The starting design is an antibody Fv modelled against a transcriptional antiterminator from Campylobacterales, possibly just one domain of that protein. Its heavy chain (HC) covers a target helix and the near end of a neighbouring strand, while its light chain (LC) follows that strand into a turn. Each structure here is computed, and each statement about binding rests on a prediction for the interface, with nothing measured.

Target sequence: MNTPICCEFYDQLMVAIQRKIPSTIVYLENEQSTTIKDVVTELMMIEYEEFLMLKGGKKINLQTIFSFNGKRHKER

Starting Fv: VH: EVQLVESGGGLVQPGRSLRLSCAASGFTFRYYVMHWVRQAPGKGLEWVSGITQFGRATDYADSVKGRFTISRDNAKNSLYLQMNSLRAEDTALYYCAKFASSYSSDDYAKAYWGQGTLVTVSS VL: DIQMTQSPSSLSASVGDRVTITCRASQSIRGALNWFQHKPGKAPKLLIYGASNLASGVPSRFSGSGSGTDFTLTISSLQPEDFATYYCQQIFHAFPVTFGQGTKLEIK

Here is the predicted structure of the unmutated complex.
């Protein structure tokens, strides 16, 4: 079961997407904490899960994100 | 209270154009992917088009690709459908809609629809 | 495209009856299925989202089940206000979205 995403995080995402500025994202990839800096271009539903679409081509499942631009949104 | 109000429908001849509008209120419009859905007389619901929060991705049903263009203006809380080269089979009640999702806040778990605006394409 | 096949196309029933409507997806959509009620002259009304979650303000006599390709909407005891057309909708990807053909529920 997915954890609900708070409106503060959605506000942060919408600002980043609108302004097309690079964002620093810490997220879980292959069971390891990974950091990427890139422009978030879209928020898209893919296979019934929400993904951040990055300019460089990577897709990040929202549920795997620990922090966005230094602000924590998920623990563990 | 949430409202989606469609306008711009009417009677037009085949080959002509119409522009539909949808005014949104009572929710944070820019958070959501928005859609147009139509229902032809005696038929079921048919998805027509959708647009992402800032309009950078769009998609269309095959029956309208190349003829219809979806757009939005988040400053005006408005969704649009430009319908060119209209055909008799485009005759329908056109709804503006936001669909439900299970991943987000309470508003994502809700669906919003307007009452529709009627487009009749007839000689 | 993911096609949604609804069954039956129409159904006659009496107040108090248990009603079951089914929807089949042409490929797995996991739980990405919504159910709507649509009455003439009104906007469609969400009943069930995510295959089995009851939407706010919807009576508990409505329930949804299924995952993958086969989904069911059940009305446990039909009421006079339930005579309407019912649609399933898949939202597996952002686009495209598809609906079932609809099931018209009529009074017997």
């Amino acid at each position: 079961m997915n954890t609900p995403i708070c409106c503060e995080f959605y506000d942060q995402l919408m600002v980043a997407i609108q302004r097309k500025i690079p964002s620093t994202i810490v997220y879980l990839e292959n069971e390891q904490s990974t950091t990427i800096k890139d422009v978030v271009t879209e928020l898209m539903m893919i296979e019934y899960e929400e993904f951040l679409m990055l300019k460089g081509g990577k897709k990040i499942n929202l549920q795997t994100i620990f922090s966005f631009n230094g602000k924590r949104h998920k623990e563990r | 209270e949430v409202q989606l109000v469609e306008s711009g429908g009417g009677l037009v001849q085949p080959g002509r154009s119409l522009r539909l509008s949808c005014a949104a209120s009572g929710f944070t419009f820019r958070y959501y992917v928005m859609h147009w859905v139509r229902q032809a007389p005696g038929k079921g619901l048919e998805w027509v088009s959708g647009i992402t929060q800032f309009g950078r991705a769009t998609d269309y049903a095959d029956s309208v690709k190349g003829r219809f263009t979806i757009s939005r203006d988040n400053a005006k809380n408005s969704l649009y459908l430009q319908m060119n080269s209209l055909r008799a089979e485009d005759t329908a009640l056109y709804y503006c809609a936001k669909f439900a999702s299970s991943y987000s806040s309470d508003d994502y778990a809700k669906a919003y629809w307007g009452q529709g605006t009627l487009v009749t394409v007839s000689s | 495209d993911i096609q949604m096949t609804q069954s039956p196309s129409s159904l006659s029933a009496s107040v108090g009856d248990r009603v079951t409507i089914t929807c089949r997806a042409s490929q797995s959509i996991r739980g990405a299925l919504n159910w709507f009620q649509h009455k003439p002259g009104k906007a469609p009304k969400l009943l069930i989202y995510g295959a089995s979650n009851l939407a706010s303000g919807v009576p508990s006599r409505f329930s949804g089940s299924g995952s993958g390709t086969d989904f069911t909407l059940t009305i446990s005891s039909l009421q006079p206000e339930d005579f309407a057309t019912y649609y399933c909708q898949q939202i597996f990807h952002a686009f495209p979205v598809t609906f079932g053909q609809g099931t018209k529920l009529e009074i017997k």

Residues are numbered sequentially along each chain. HC Tyr31, Gln53 and Phe54 gather around target Met14 on the helix, and HC Thr52 hydrogen bonds to target Glu42 on the strand. CDR-H3 reaches target Tyr10 and Glu50. In CDR-L3, LC Phe92 and Ala94 pair their backbones with target Met45, Glu47 and Tyr48.

The first variant has tryptophan in place of HC Arg56, which hydrogen bonds to the backbone of target Ile17 and Gln18 but lies against the similarly charged Lys20. The calculation has no real preference, so the starting design remains the current lead. The tryptophan rests on target Glu42 and bonds to it through its own backbone. Relief from charge repulsion and the new contact may simply offset the lost hydrogen bonds.

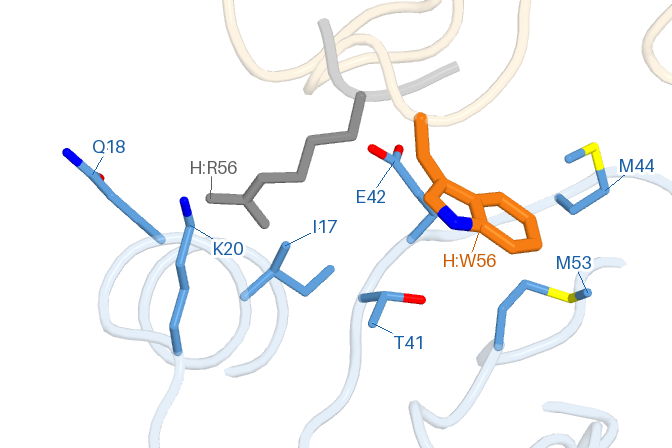
Tryptophan in place of HC Arg56, with the old side chain gray, the new one orange, and target residues including Ile17, Gln18, Lys20 and Glu42 blue. These views use one predicted model apiece and draw its polar contacts as dashes; some don't hold up in repeat predictions, and the text doesn't count them.

Next comes glutamate in place of LC Gly31, which only grazes target Tyr48. This variant is predicted to bind much more weakly and is set aside. The pose shifts, and the glutamate finds no lasting partner. With target Glu47 and Glu49 flanking Tyr48, added negative charge is a plausible cause.

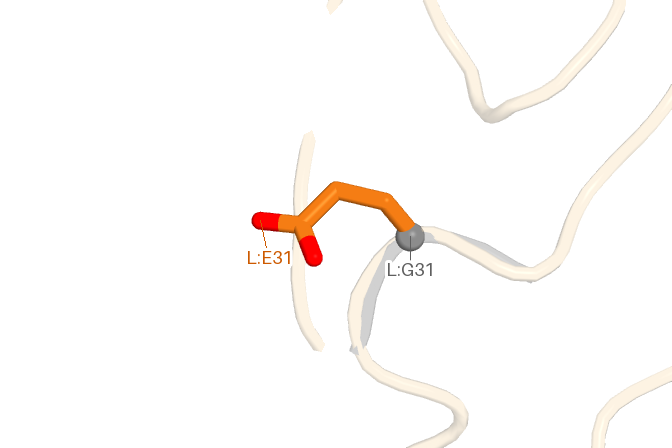
Glutamate in place of LC Gly31, with the old binder laid onto the new pose and no target residue near enough to draw.

One position earlier, serine goes in place of LC Arg30, which forms a salt bridge with target Glu49 and a hydrogen bond to the Glu47 backbone. The mutation is predicted to be harmless but no help, and the arginine stays. Serine makes no stable contact, so those interactions seem dispensable. Exposed salt bridges often contribute little because water competes for both charges.

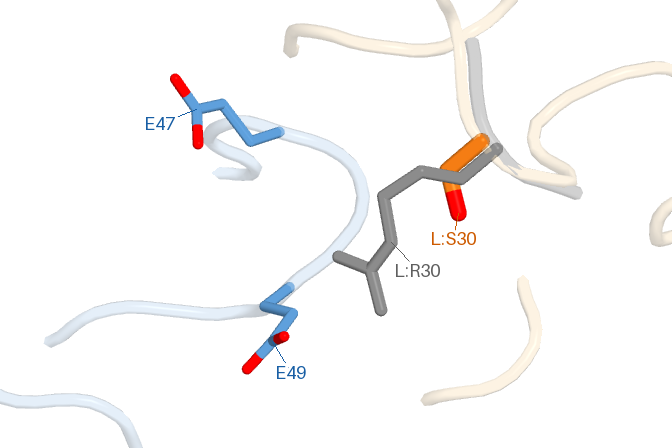
Serine in place of LC Arg30, beside target Glu47 and Glu49.

Another variant combines methionine in place of HC Arg30, glutamine in place of HC Arg56 and arginine in place of HC Ser104. Beforehand, Arg30 skims target Met14, Arg56 sits by Ile17, Gln18 and Lys20, and Ser104 touches Tyr10 and hydrogen bonds to Glu50. The combination is predicted to bind more tightly and becomes the current lead, with all three mutations kept.

HC Met30 now lies against target Gln18, while HC Arg104 hydrogen bonds to Tyr10 and forms a salt bridge with Glu50. CDR-H2 rearranges so that the backbones of HC Phe54, Gly55 and Gln56 bond to target Glu42, replacing a bond from HC Ala57. Better charge matching and a closer hold on Glu42 could both contribute, but no single mutation can take the credit.

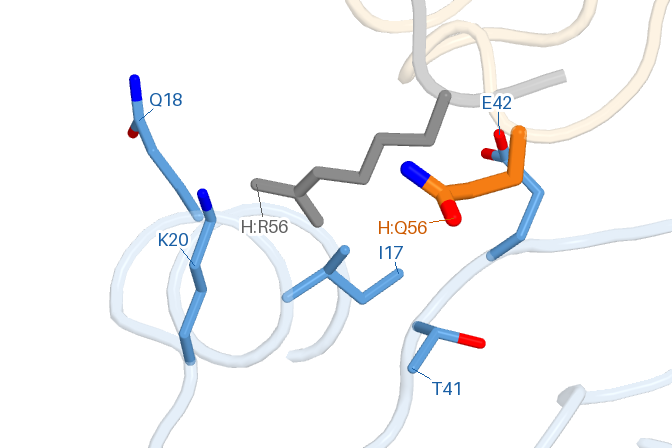
Glutamine in place of HC Arg56, with target Ile17, Gln18, Lys20, Thr41 and Glu42.

On this background, aspartate is tried in place of HC Thr52, which hydrogen bonds to target Glu42 and touches Met44. The calculation strongly disfavors it, and it is dropped. No reliable pose emerges, so there are no new contacts to read. The likely trouble is that a hydroxyl able to donate a hydrogen bond to Glu42 has become a carboxylate that repels it.

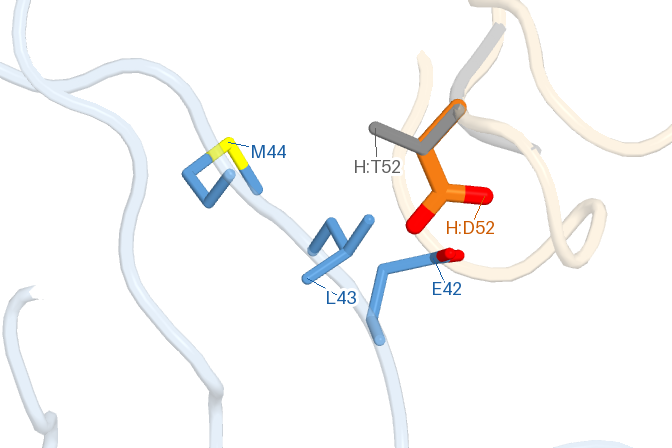
Aspartate in place of HC Thr52, laid onto the earlier design's pose beside target Glu42, Leu43 and Met44.

In the same loop, tyrosine goes in place of HC Ala57, which hardly reaches target Glu42 and Met44. This variant is expected to be a stronger binder and takes over as the current lead. The ring lies across target Glu42, Met44 and Met53. LC Ala94 also gains contact with Met44, while HC Thr52 loses it and HC Tyr103 leaves target Asn2. Flexible methionine side chains fit well against aromatic rings, and the tyrosine probably covers surface that alanine leaves exposed.

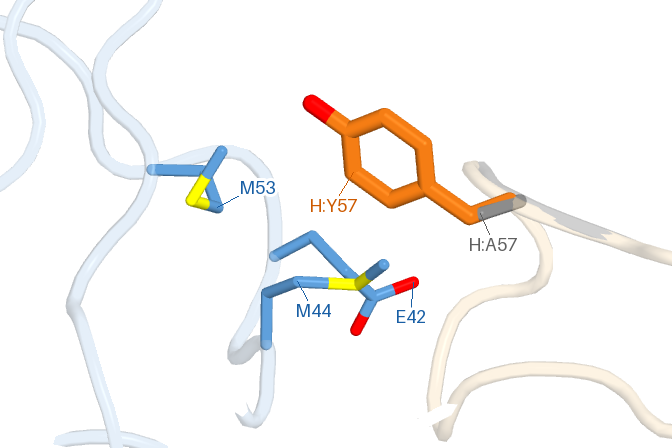
Tyrosine in place of HC Ala57, with target Glu42, Met44 and Met53.

The next mutation is proline in place of LC Phe92, which rests on target Glu47 and Tyr48 and makes backbone hydrogen bonds with both. Predicted binding is far worse, so the phenylalanine stays. Proline keeps its contacts with Tyr48 but loses Glu47, as fits a residue with no backbone NH to donate. Despite some new contacts nearby, LC Ile91 comes off target Tyr48, LC Ala94 stops packing on Met45, and LC Arg30 loses its salt bridge. The rigid proline seems to disturb the fit of the surrounding loops.

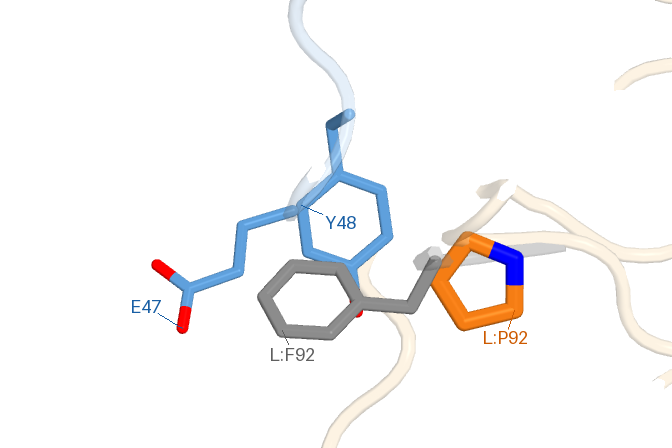
Proline in place of LC Phe92, at target Glu47 and Tyr48.

Glutamine in place of LC Phe92 alters the same contact with the Glu47 and Tyr48 turn. It is predicted to bind worse, though less severely than proline, and is not kept. The backbone bonds to both target residues survive, but the packing on Tyr48 disappears, alongside a few contact changes elsewhere. This suggests that the aromatic ring contributes something beyond the backbone pairing.

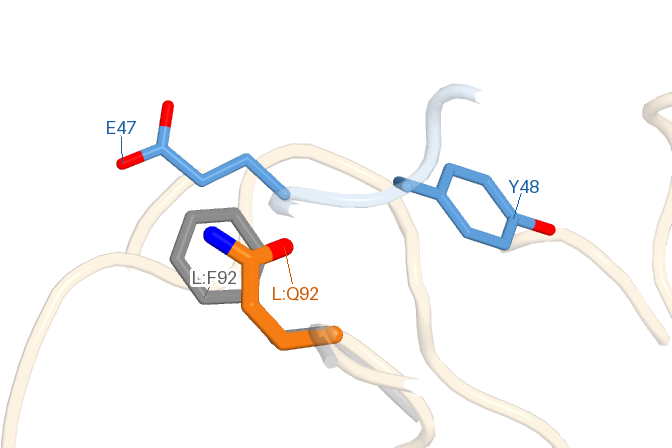
Glutamine in place of LC Phe92, at target Glu47 and Tyr48.

Leucine then goes in place of LC Gly31, whose backbone hydrogen bonds to target Tyr48 in the current lead. The calculation rates the two about equally, and glycine is retained. Leucine loses that bond and just brushes Tyr48. Since a bulky neutral side chain is tolerated, the earlier glutamate result looks more like a matter of charge than size, although the backgrounds differ.

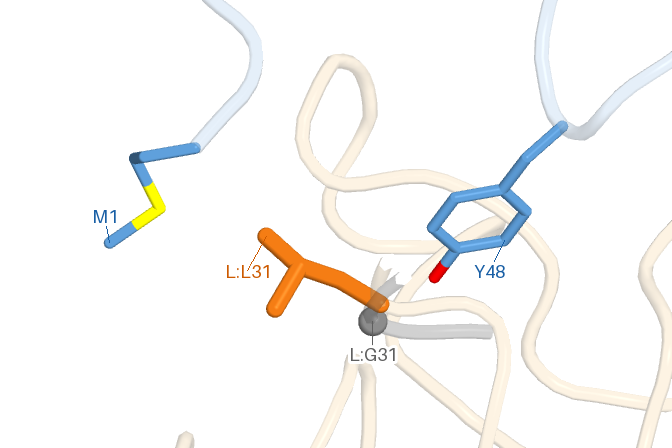
Leucine in place of LC Gly31, near target Met1 and Tyr48.

Aspartate in place of HC Thr52 comes up again, now with HC Tyr57 present and the threonine still bonded to target Glu42. Once more the variant is expected to be a much weaker binder and is discarded. This time there is a pose to inspect: the aspartate sits close to Glu42, and the backbone bonds from HC Gly55 and Gln56 to that glutamate are gone. Repulsion that loosens the surrounding loop would explain both results.

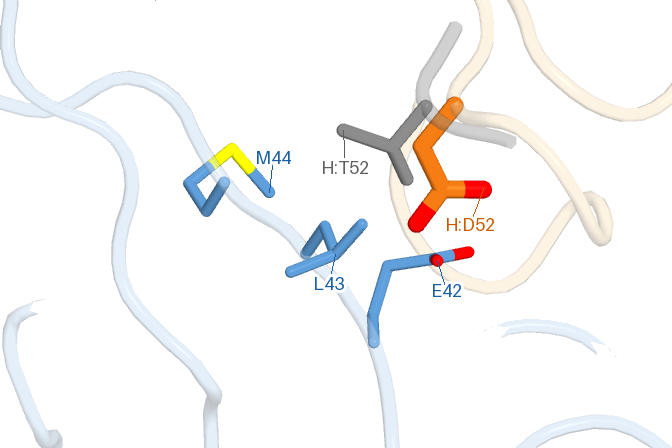
Aspartate in place of HC Thr52, beside target Glu42, Leu43 and Met44.

Valine in place of LC Ile91 shortens a side chain that leans on target Tyr48. Predicted binding hardly moves, and the current lead stands. Valine makes only glancing contact with target Met45 and Tyr48, while HC Tyr103 picks up Asn2 and Ile5. Either the isoleucine's contact is minor or those gains make up for it.

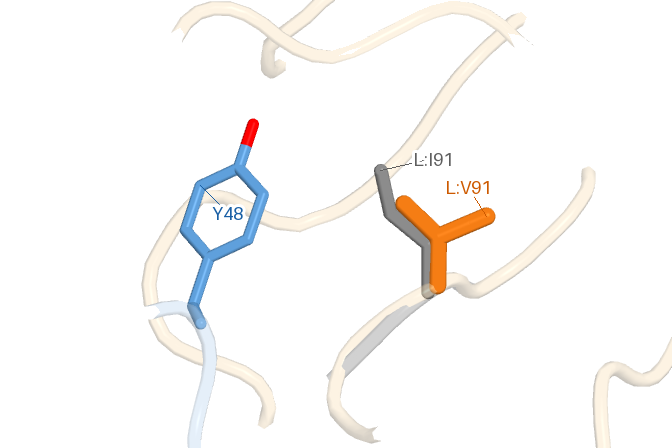
Valine in place of LC Ile91, next to target Tyr48.

In CDR-H3, phenylalanine goes in place of HC Ser105, which hydrogen bonds to the backbone of target Ile5. The mutation is predicted to be neither helpful nor harmful and is not carried forward. The ring spreads over target Pro4, Ile5 and Cys6, apparently trading hydrogen bonds for packing of similar value.

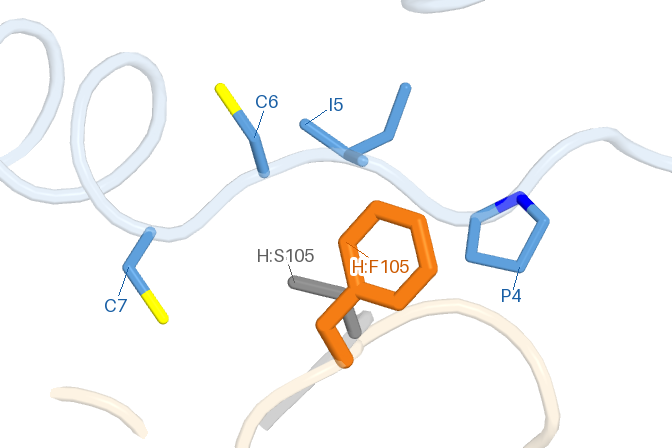
Phenylalanine in place of HC Ser105, with target Pro4, Ile5, Cys6 and Cys7.

The following variant has serine in place of both HC Tyr103 and HC Arg104, plus glycine in place of LC His93. In the current lead, the tyrosine touches target Met45, the arginine lies on Tyr10, and the histidine rests on Glu47 and bonds to its backbone. The set is heavily disfavored by the calculation and is rejected. No trustworthy pose is found. Shrinking these side chains together probably removes too much contact surface, but their individual shares are unknown.

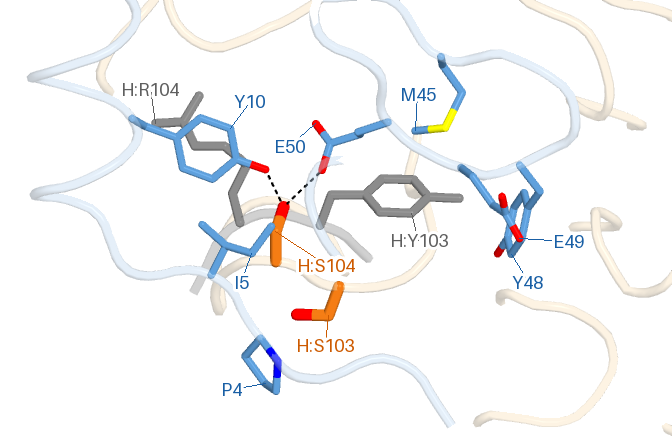
Serine in place of HC Tyr103 and HC Arg104, with target residues including Tyr10, Met45, Tyr48 and Glu50.

Tryptophan in place of LC Ile91 puts a large ring where the isoleucine meets target Tyr48. This variant is expected to bind about as well as the current lead, which is kept. The tryptophan settles on target Met45 instead. Together with the valine result, that suggests a position tolerant of quite different hydrophobic shapes.

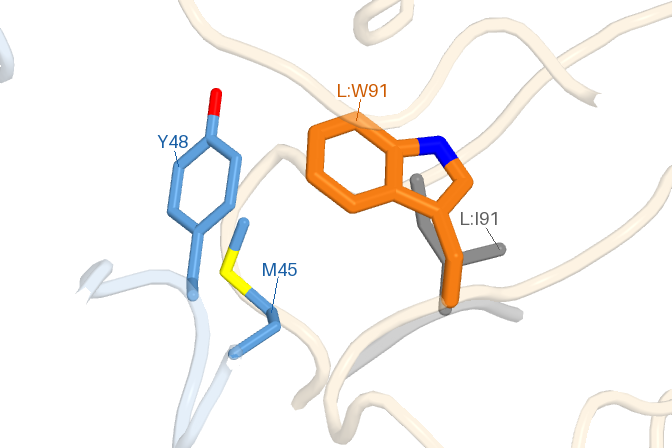
Tryptophan in place of LC Ile91, with target Met45 and Tyr48.

Another combination has leucine in place of HC Thr52, aspartate in place of HC Phe54 and tryptophan in place of LC Phe92. The threonine bonds to target Glu42, the HC phenylalanine covers Met14, Ile17, Gln18 and Glu42, and the LC phenylalanine holds Glu47 and Tyr48. It is predicted to bind far more weakly, and none of the mutations is kept. The Fv adopts a different pose, with the leucine on target Ile46 and Lys59, the aspartate scarcely reaching Gly57, and the tryptophan on Met45. The original contacts on helix, strand and turn are all disrupted at once, so the blame cannot be divided.

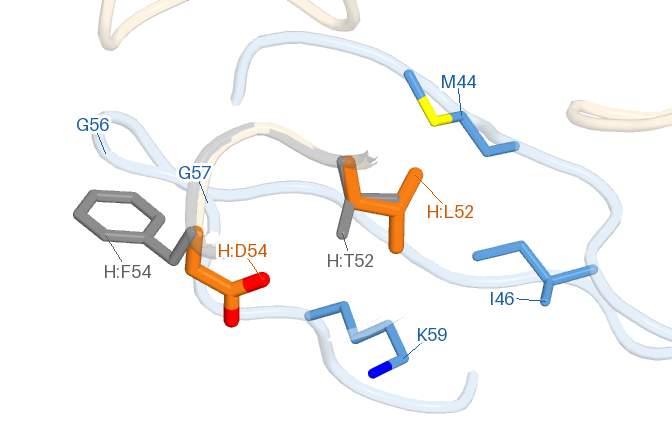
Aspartate in place of HC Phe54 and leucine in place of HC Thr52, with the old binder laid onto the new pose near target Met44, Ile46, Gly57 and Lys59.

Aspartate is also tried in place of HC Tyr108, which touches target Pro4. The calculation shows essentially no change, and the tyrosine stays. The aspartate has no consistent target contact, while HC Ser102 gains a hydrogen bond to Tyr48. The Pro4 contact appears peripheral, and negative charge is tolerated here.

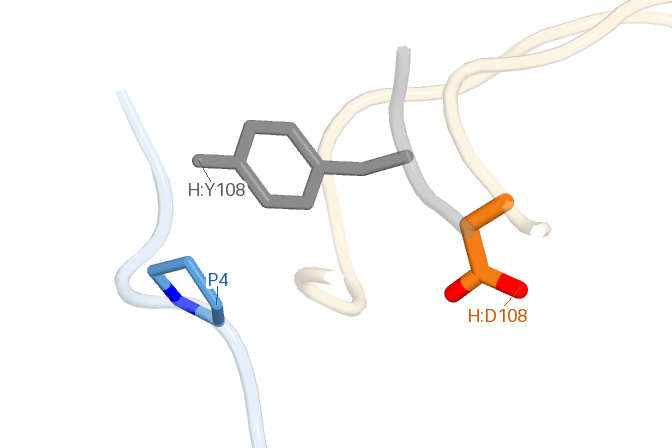
Aspartate in place of HC Tyr108, near target Pro4.

The best design overall therefore carries HC Met30, Gln56, Tyr57 and Arg104, with the LC unchanged. It is predicted to bind better than the starting design, and its interface is modelled with confidence.

Final Fv: VH: EVQLVESGGGLVQPGRSLRLSCAASGFTFMYYVMHWVRQAPGKGLEWVSGITQFGQYTDYADSVKGRFTISRDNAKNSLYLQMNSLRAEDTALYYCAKFASSYRSDDYAKAYWGQGTLVTVSS VL: DIQMTQSPSSLSASVGDRVTITCRASQSIRGALNWFQHKPGKAPKLLIYGASNLASGVPSRFSGSGSGTDFTLTISSLQPEDFATYYCQQIFHAFPVTFGQGTKLEIK

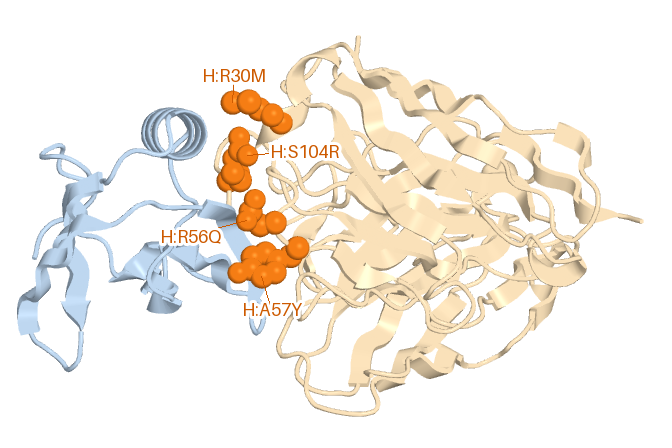
The whole final complex, with the target pale blue, the binder pale orange, and side chains that differ from the start as orange spheres.

For this target, the predictions favor surrounding its Glu42 with hydrogen bond donors, supplied by threonine at HC 52 and the backbone of HC 54 to 56. They favor an aromatic ring at HC 57 over target Met44 and Met53, and another at LC 92 against Tyr48, with the CDR-L3 backbone free to pair with the strand and turn. HC Tyr31 and Phe54 cover the helix around target Met14, though neither is tested alone. HC Met30, Gln56 and Arg104 are supported only as a group, and the arginine's salt bridge is absent from the final model.

LC 30 and 91 and HC 105 and 108 accept the substitutions tried without predicted gain. The changes to avoid, according to the calculation, are acidic side chains at HC 52 or LC 31 near the target's glutamates, proline or glutamine at LC 92, and shrinking HC Tyr103, HC Arg104 and LC His93 together.